# Editing a minibinder against a bacterial ArsR-type protein

The surface this binder covers is built mostly from helices of its target, a bacterial HTH arsR-type domain-containing protein. Aromatic and aliphatic side chains form a hydrophobic patch, with arginines and acidic residues along its border. The binder is a 65-residue miniprotein with three helices.

Target sequence: MPDNVVRRDTVADTSDDLFRALADPTRRRIMDLLAERGSLTVSELAAQFPDLVASGISKHLMALRATGLVTAARQGRHQLYTIDADAMSRALVPWLARYETYWAGALTRLREAAVEPDGGDAGTL

Starting binder: LRFLRIFLKKFGSKEAKELYKIIEREVIEQAKREGASEEAIEALAEEFEESFKEFEEELEEEEEQ

Structure prediction before any mutation:
Amino acid sequence: MPDNVVRRDTVADTSDDLFRALADPTRRRIMDLLAERGSLTVSELAAQFPDLVASGISKHLMALRATGLVTAARQGRHQLYTIDADAMSRALVPWLARYETYWAGALTRLREAAVEPDGGDAGTL
Amino acid sequence: LRFLRIFLKKFGSKEAKELYKIIEREVIEQAKREGASEEAIEALAEEFEESFKEFEEELEEEEEQ
Repeated sequence: MPDNVVRRDTVADTSDDLFRALADPTRRRIMDLLAERGSLTVSELAAQFPDLVASGISKHLMALRATGLVTAARQGRHQLYTIDADAMSRALVPWLARYETYWAGALTRLREAAVEPDGGDAGTL
Repeated sequence: LRFLRIFLKKFGSKEAKELYKIIEREVIEQAKREGASEEAIEALAEEFEESFKEFEEELEEEEEQ
């Protein structure tokens, strides 16, 4: 098997895992809250989902983190979650590159758009 | 799906709309593989379609300038 492509099927570069993570309505809403607010703790997110226990929110955040859609940074005794726009781009690039003939323009624009990666708050720490 | 619209605006308008529709298809296919009910699939598709209309309007406003 080709090393340099197949070995990239880990957590962040597996497109099926990314799309599977976004198939859940709670995870999509978590993503929107993070996009709107920039960063949130587990407790702040849990307040937006009164039907879920805190362990349910943590499970969703672990799934999003495993796919590269969010990152966690320790802030004192809390974990602060943000959207990782660079990691999201990295997760999609291998998927797009497999169709390079079709997506050559999109790959170029993705690189150009990354000039300001903090537009999604991921780089503002 | 605001996070997705924000991310895709990094592309040109044509590519962004194409990517949106492909991502929508992939997410729906994964939901089906996970055994989501027909009702859940319809709600998911409706969510994507409503957000796509917003995306189209946002992109059209940018092109009309």

At the outset, the binder's N-terminal backbone hydrogen-bonds to target Asp32, and helix 1 sets Phe3 against target Leu22 and Met31. Helix 2 runs across target Trp103, Trp95 and Phe19 toward Arg20, while helix 3 reaches target Arg28.

All structures and outcomes here are computed, and no experiment supports these predictions of interface quality. Each round applies several edits to the incumbent, the best design so far.

## Round 1: E26F + R33H

The pair E26F + R33H scores below the starting design. In binder helix 2, Glu26 lies on target Phe19 and Trp95, close to the like charge of Asp16. Phenylalanine removes that repulsion and also reaches target Tyr99, while His33 gives up only a glancing contact. However, binder Gln30 loses its hydrogen bond and packing with target Asp16, which may offset the gain.

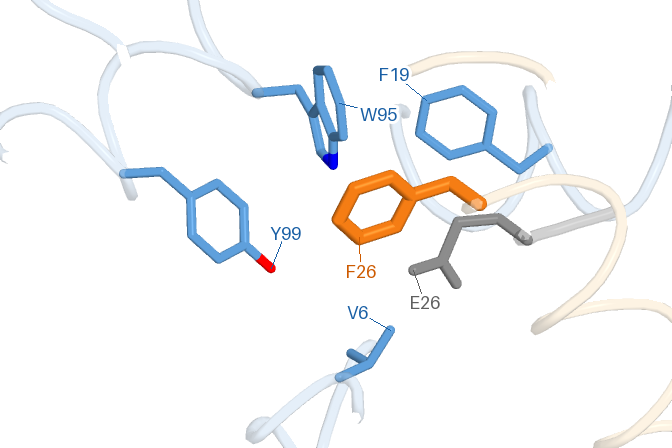
E26F near target Phe19, Trp95 and Tyr99, with the old side chain in gray, the new one in orange and target residues in blue. In every panel, a dashed line is a polar contact in that particular model; the text goes by what most predictions agree on, which may be fewer bonds.

## Round 2: E34Q + E47Y

With E34Q + E47Y, the design badly underperforms the incumbent in silico. Binder Glu34 in helix 2 and Glu47 in helix 3 form salt bridges with target Arg20 and Arg28, respectively. Both replacements are neutral, and the variant cannot be placed reliably on the target. Lost charge pairing is a likely cause, though the two edits cannot be weighed separately.

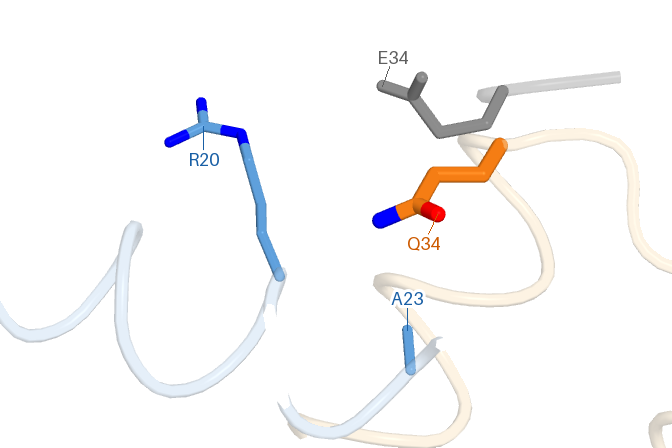
E34Q beside target Arg20 and Ala23.

## Round 3: E15A + Q30D + E34D

The edits E15A + Q30D + E34D are predicted to diminish binding sharply. No dependable complex emerges, so any explanation rests on the old contacts. Binder Gln30 hydrogen-bonds to target Asp16, which an aspartate would probably repel. Binder Asp34 keeps its charge but may be too short to pair well with target Arg20. The binder's Glu15 has no steady partner at this stage.

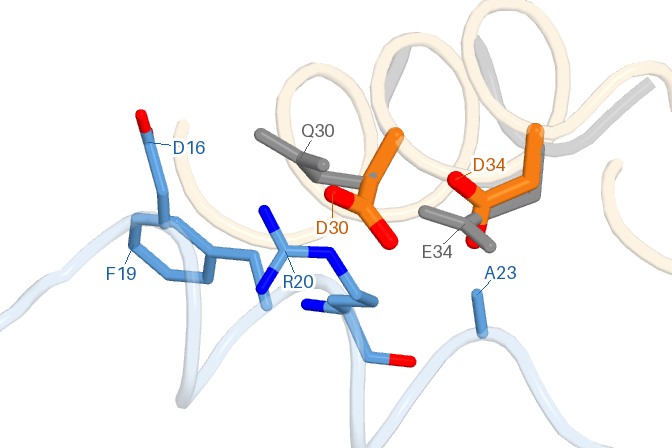
Q30D + E34D laid onto the incumbent's pose, near target Asp16, Phe19 and Arg20.

## Round 4: K10I + L19I + V27W + A31I

By the score, K10I + L19I + V27W + A31I is inferior to the incumbent. Binder Val27 fits among target Phe19, Leu22 and Ala23. The larger tryptophan hydrogen-bonds to the Phe19 backbone and extends to target Arg28, leaving Ala23 to binder Ile31. Binder residue 19 moves from target Trp103 to Leu96, and binder Ile10 finds no partner.

Meanwhile, binder Glu26 leaves target Phe19, and binder Gln30 leaves target Asp16. The added bulk may disturb how helix 2 sits.

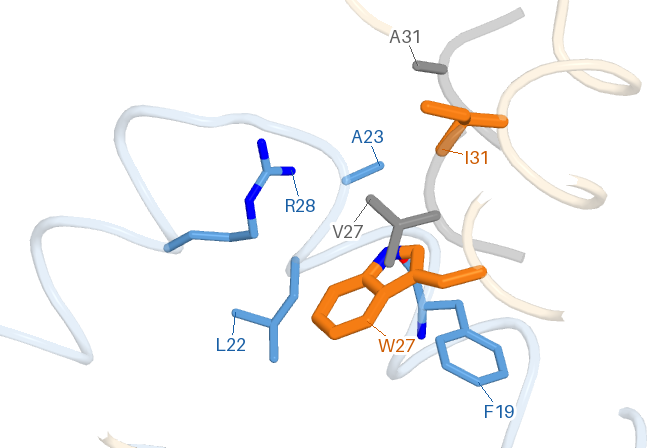
V27W + A31I among target Phe19, Leu22, Ala23 and Arg28.

## Round 5: L1I + F7Y + L19M + E34Q

The variant L1I + F7Y + L19M + E34Q underperforms in silico. Binder Phe7 rests on target Met88, Ser89 and Leu92, whereas tyrosine keeps Met88 but turns toward Ile83 and Ala85. Binder Gln34 replaces the salt bridge to target Arg20 with a hydrogen bond to its backbone. Either change could be costly. Binder Ile1 behaves like the leucine before it, and binder Met19 meets target Leu96 instead of Trp103.

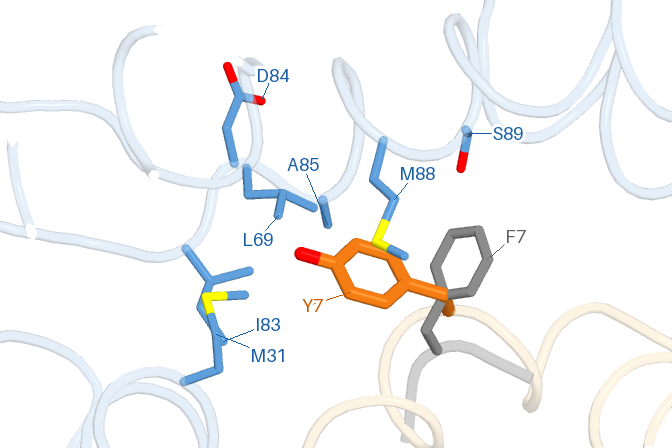
F7Y with target Ile83, Ala85, Met88 and Ser89.

## Round 6: E26M + V27K

Together, E26M + V27K score far below the incumbent, and the variant's position on the target is uncertain. Both binder sites ordinarily cover target Phe19, with Val27 also touching target Leu22 and Ala23. Methionine is chemically suited to such surroundings, but lysine brings a charge that is expensive to bury, making it the likelier culprit.

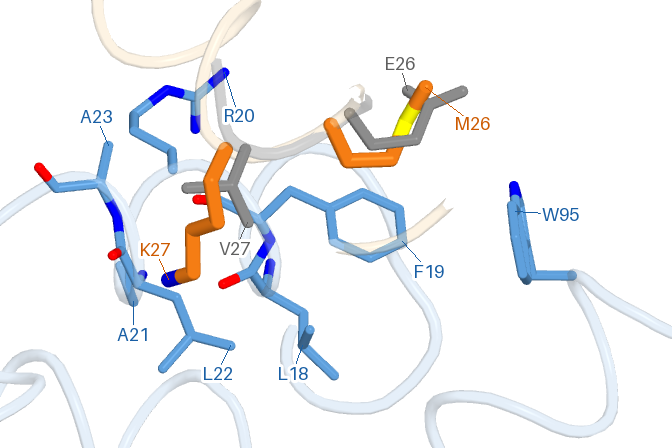
V27K + E26M laid onto the incumbent's pose, near target Phe19, Leu22, Ala23 and Trp95.

## Round 7: K10R + E18M

The pair K10R + E18M outperforms the starting design in silico and gives a new incumbent. In binder helix 1, Lys10 only grazes target Ala85. Arginine, whose guanidinium group can serve several partners at once, hydrogen-bonds to the target's Ala85 backbone and Ser89 and forms a salt bridge with Asp86. In helix 2, binder Met18 settles against target Trp103, which glutamate hardly reached. Both edits plausibly contribute.

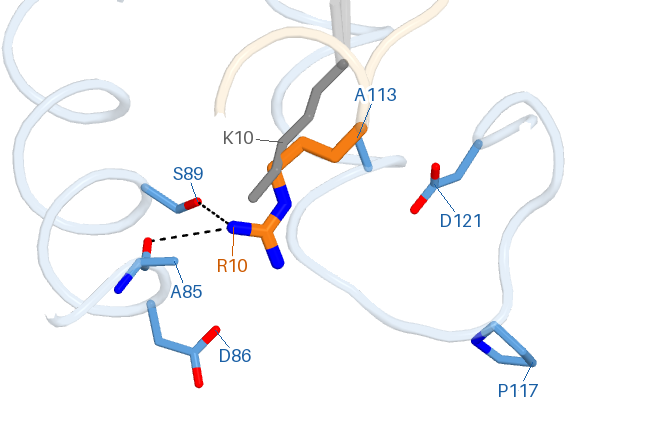
K10R beside target Ala85, Asp86 and Ser89.

## Round 8: F7V + E15S + E26P

The set F7V + E15S + E26P is far inferior to the new incumbent by the score. Shrinking binder Phe7 to valine loses target Leu92, and Ser15 drops the salt bridge that binder Glu15 now makes with target Arg109. Binder Pro26 still touches target Phe19 and Trp95, but proline lacks a backbone amide hydrogen and may distort helix 2. New packing by binder Phe3 and Ile6 evidently does not compensate.

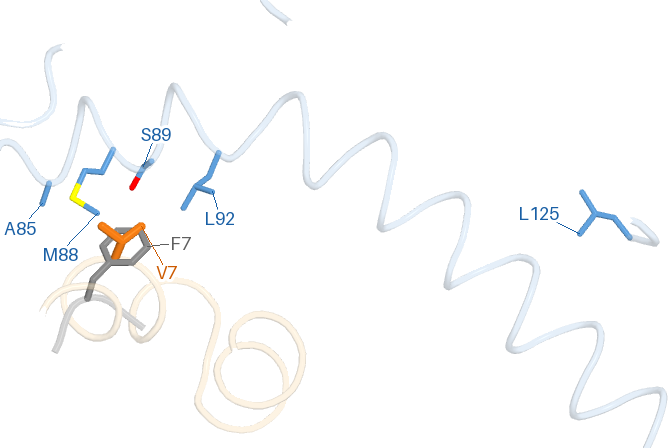
F7V facing target Ala85, Met88, Ser89 and Leu92.

## Round 9: L19M + Q30N + A31K + E47P

Binding is predicted to diminish with L19M + Q30N + A31K + E47P. Binder Gln30 lies against target Phe19 and Arg20, and the shorter asparagine only skims the surface. In helix 3, binder Pro47 forfeits the salt bridge to target Arg28. These losses, along with fewer polar bonds from binder Arg10, may outweigh the closer fit of binder Met19 to target Leu96. Binder residue 31 remains peripheral.

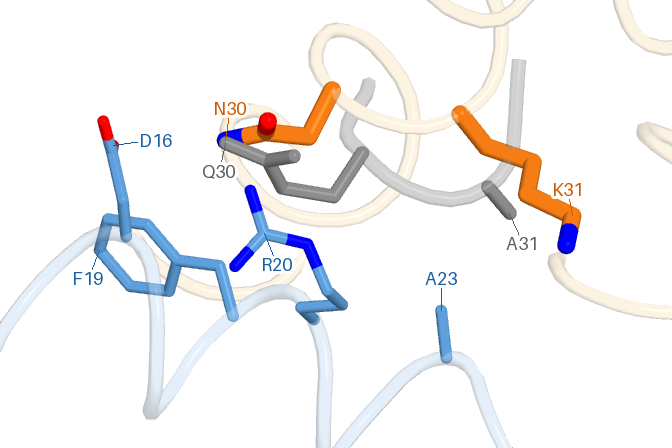
Q30N + A31K near target Asp16, Phe19, Arg20 and Ala23.

## Round 10: I6Q + Q30F

The design carrying I6Q + Q30F scores below the incumbent. Binder residue 6 merely brushes target Ala35 in either form. Binder Phe30 keeps contact with target Arg20 but not Phe19, and binder Glu34 loses both its packing and its salt bridge with Arg20. In this setting, the ring may compete with the glutamate for the arginine.

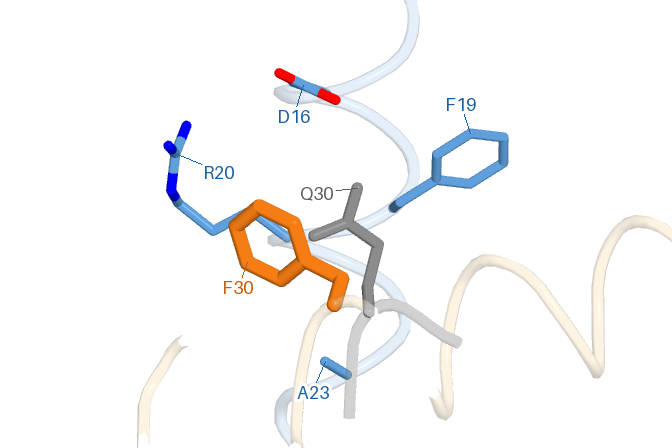
Q30F beside target Asp16, Phe19 and Arg20.

## Round 11: I6F + E15Y

In silico, I6F + E15Y underperforms by a wide margin, with no trustworthy arrangement of the complex. Tyrosine cannot preserve the salt bridge from binder Glu15 to target Arg109, and phenylalanine adds bulk where binder Ile6 lightly meets target Ala35. Which matters more is unresolved.

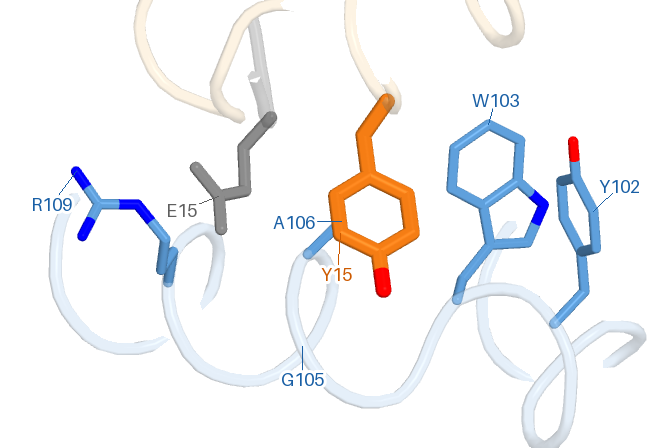
E15Y near target Tyr102, Trp103, Ala106 and Arg109.

## Round 12: I22M + E26M + Q30F

The edits I22M + E26M + Q30F are predicted to boost binding and are carried forward. The binder shifts on the target, and its Met22 adds target Leu96 to the existing contacts with Trp95 and Trp103. Binder Met26 covers target Phe19 and Trp95 with a flexible, uncharged chain, although binder Met18 slips off Trp103.

Binder Phe30 now spans target Asp16, Phe19 and Arg20 and, unlike in round 10, leaves the Glu34 salt bridge intact. The methionines may let helix 2 settle in a way that accommodates the ring.

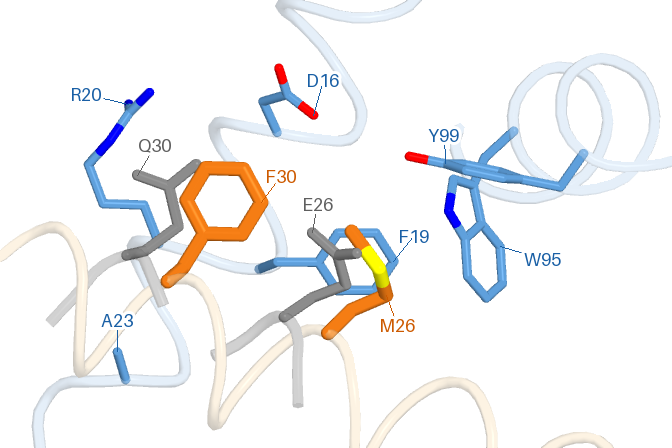
Q30F + E26M against target Asp16, Phe19, Arg20 and Trp95.

## Round 13: L1M + F7V + E15S

Against this incumbent, L1M + F7V + E15S scores far lower. Binder Val7 again falls short of target Leu92, and Ser15 gives up the packing of binder Glu15 against target Leu110 and Ala113. As the binder moves, its Met1 gains target Arg28, but its Ile23 and Val27 lose target Trp95 and Ala23, respectively. F7V and E15S also appear together in round 8, so their effects remain entangled.

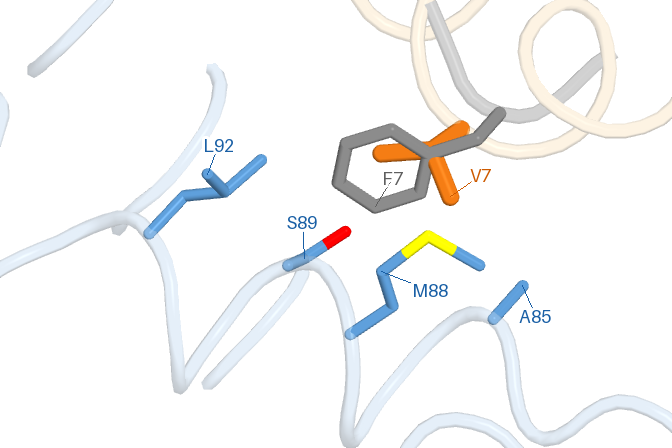
F7V near target Met88, Ser89 and Leu92, with the old binder laid onto the new pose.

## Round 14: E15Y + M26Y + E34L

The combination E15Y + M26Y + E34L is greatly inferior by the score. Binder Tyr26 touches the same target rings as methionine, Phe19 and Trp95, while binder residue 15 trades target Leu110 and Ala113 for Trp103. Binder Leu34 still lies along target Arg20 but cannot pair with its charge. That is the clearest chemical loss, though it may not explain the whole drop.

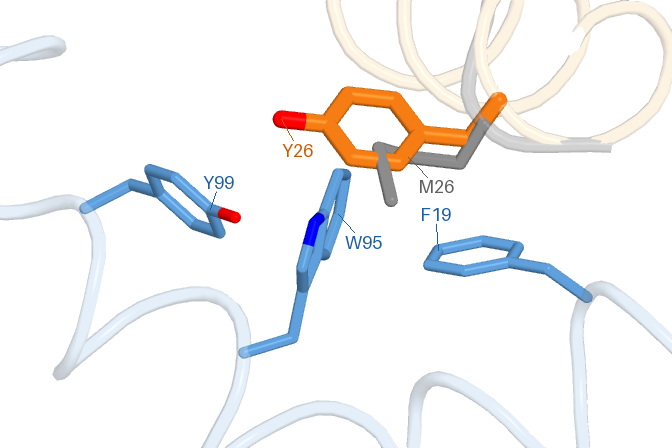
M26Y among target Phe19, Trp95 and Tyr99.

## Round 15: L1M + R2L + I6Q + A43E

With L1M + R2L + I6Q + A43E, the design scores above the incumbent and replaces it. Binder Leu2 gives up arginine's salt bridge to target Glu36, but lies against both Ala35 and Glu36 and keeps the backbone hydrogen bond to target Asp32. Binder Met1 exchanges its own bond to Asp32 for packing along target Arg28.

Binder Gln6 stays marginal, and Glu43 has no steady target contact. The binder also shifts, returning its Met18 to target Trp103 and drawing its Val27 off target Ala23. Better N-terminal packing may underlie the gain, but no single edit can be credited.

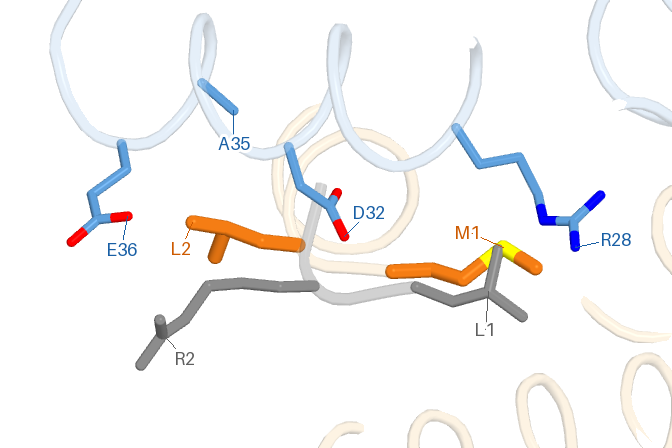
R2L + L1M beside target Arg28, Asp32, Ala35 and Glu36.

## Round 16: M22I + I23M + L44E + E62Q

The variant M22I + I23M + L44E + E62Q underperforms heavily in silico. Binder Met22 nestles among target Trp95, Tyr99 and Trp103, contacts that isoleucine loses as the binder shifts. Binder residue 23 trades target Trp95 for Leu92. Binder Glu44 gains a salt bridge to target Arg28, but Glu47 loses its own, and binder residue 62 stays out of the interface. Poorer coverage of the aromatic patch is a plausible cause.

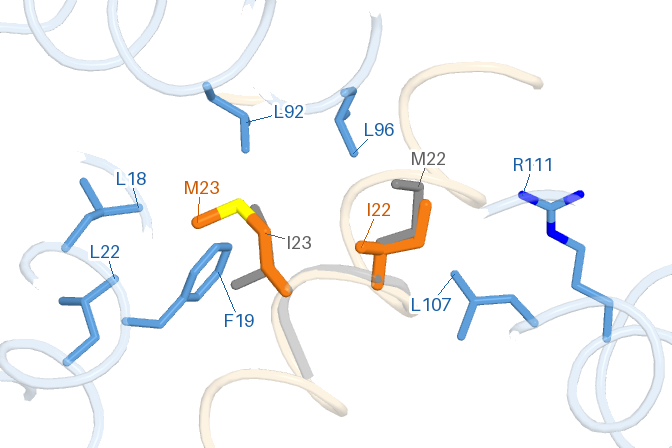
M22I + I23M near target Phe19, Leu92 and Leu96, with the old binder laid onto the new pose.

## The resulting design: L1M + R2L + I6Q + K10R + E18M + I22M + E26M + Q30F + A43E

The best design is that of round 15, which also inherits the edits of rounds 7 and 12. It scores far above the start, and its interface is predicted with confidence.

Final binder: MLFLRQFLKRFGSKEAKMLYKMIERMVIEFAKREGASEEAIEELAEEFEESFKEFEEELEEEEEQ

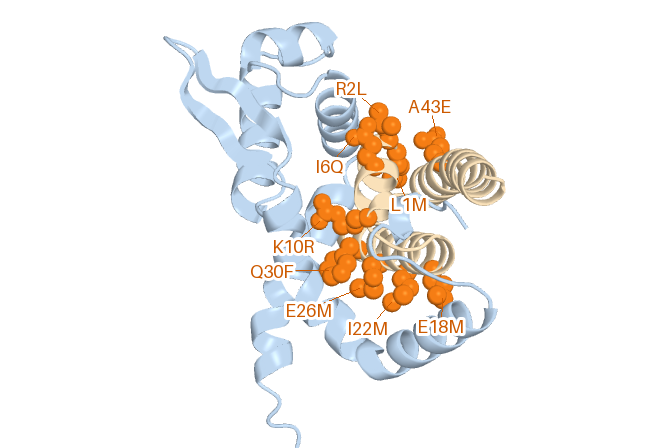
The final complex, with the target in pale blue, the binder in pale orange and side chains that differ from the start as orange spheres.

## What this target wants from a binder

The predictions favor a hydrophobic face on binder helix 2. Flexible methionines at 18, 22 and 26, supported by Leu19 and Ile23, cover the target's Phe19, Trp95, Tyr99, Tyr102 and Trp103. Compact valine suits binder position 27, and phenylalanine suits 30 when accompanied by Met22 and Met26.

Near the binder's N-terminus, they favor nonpolar residues at 1 and 2, backbone hydrogen bonds to target Asp32, and Phe3 against target Leu22 and Met31. Binder Phe7 reaches target Leu92, and binder Arg10 hydrogen-bonds to target Ser89. At the border, binder Glu34 and Glu47 pair with target Arg20 and Arg28. Binder Glu15 also seems worth keeping: its partners vary, but every variant replacing it scores far lower.

Because edits always come in groups, the cautions are inferences. The predictions disfavor binders that neutralize or shorten these glutamates, put valine or tyrosine at 7, place an aromatic ring at 26, add bulk or charge at 27, shorten the side chain at 30, or introduce proline into a helix.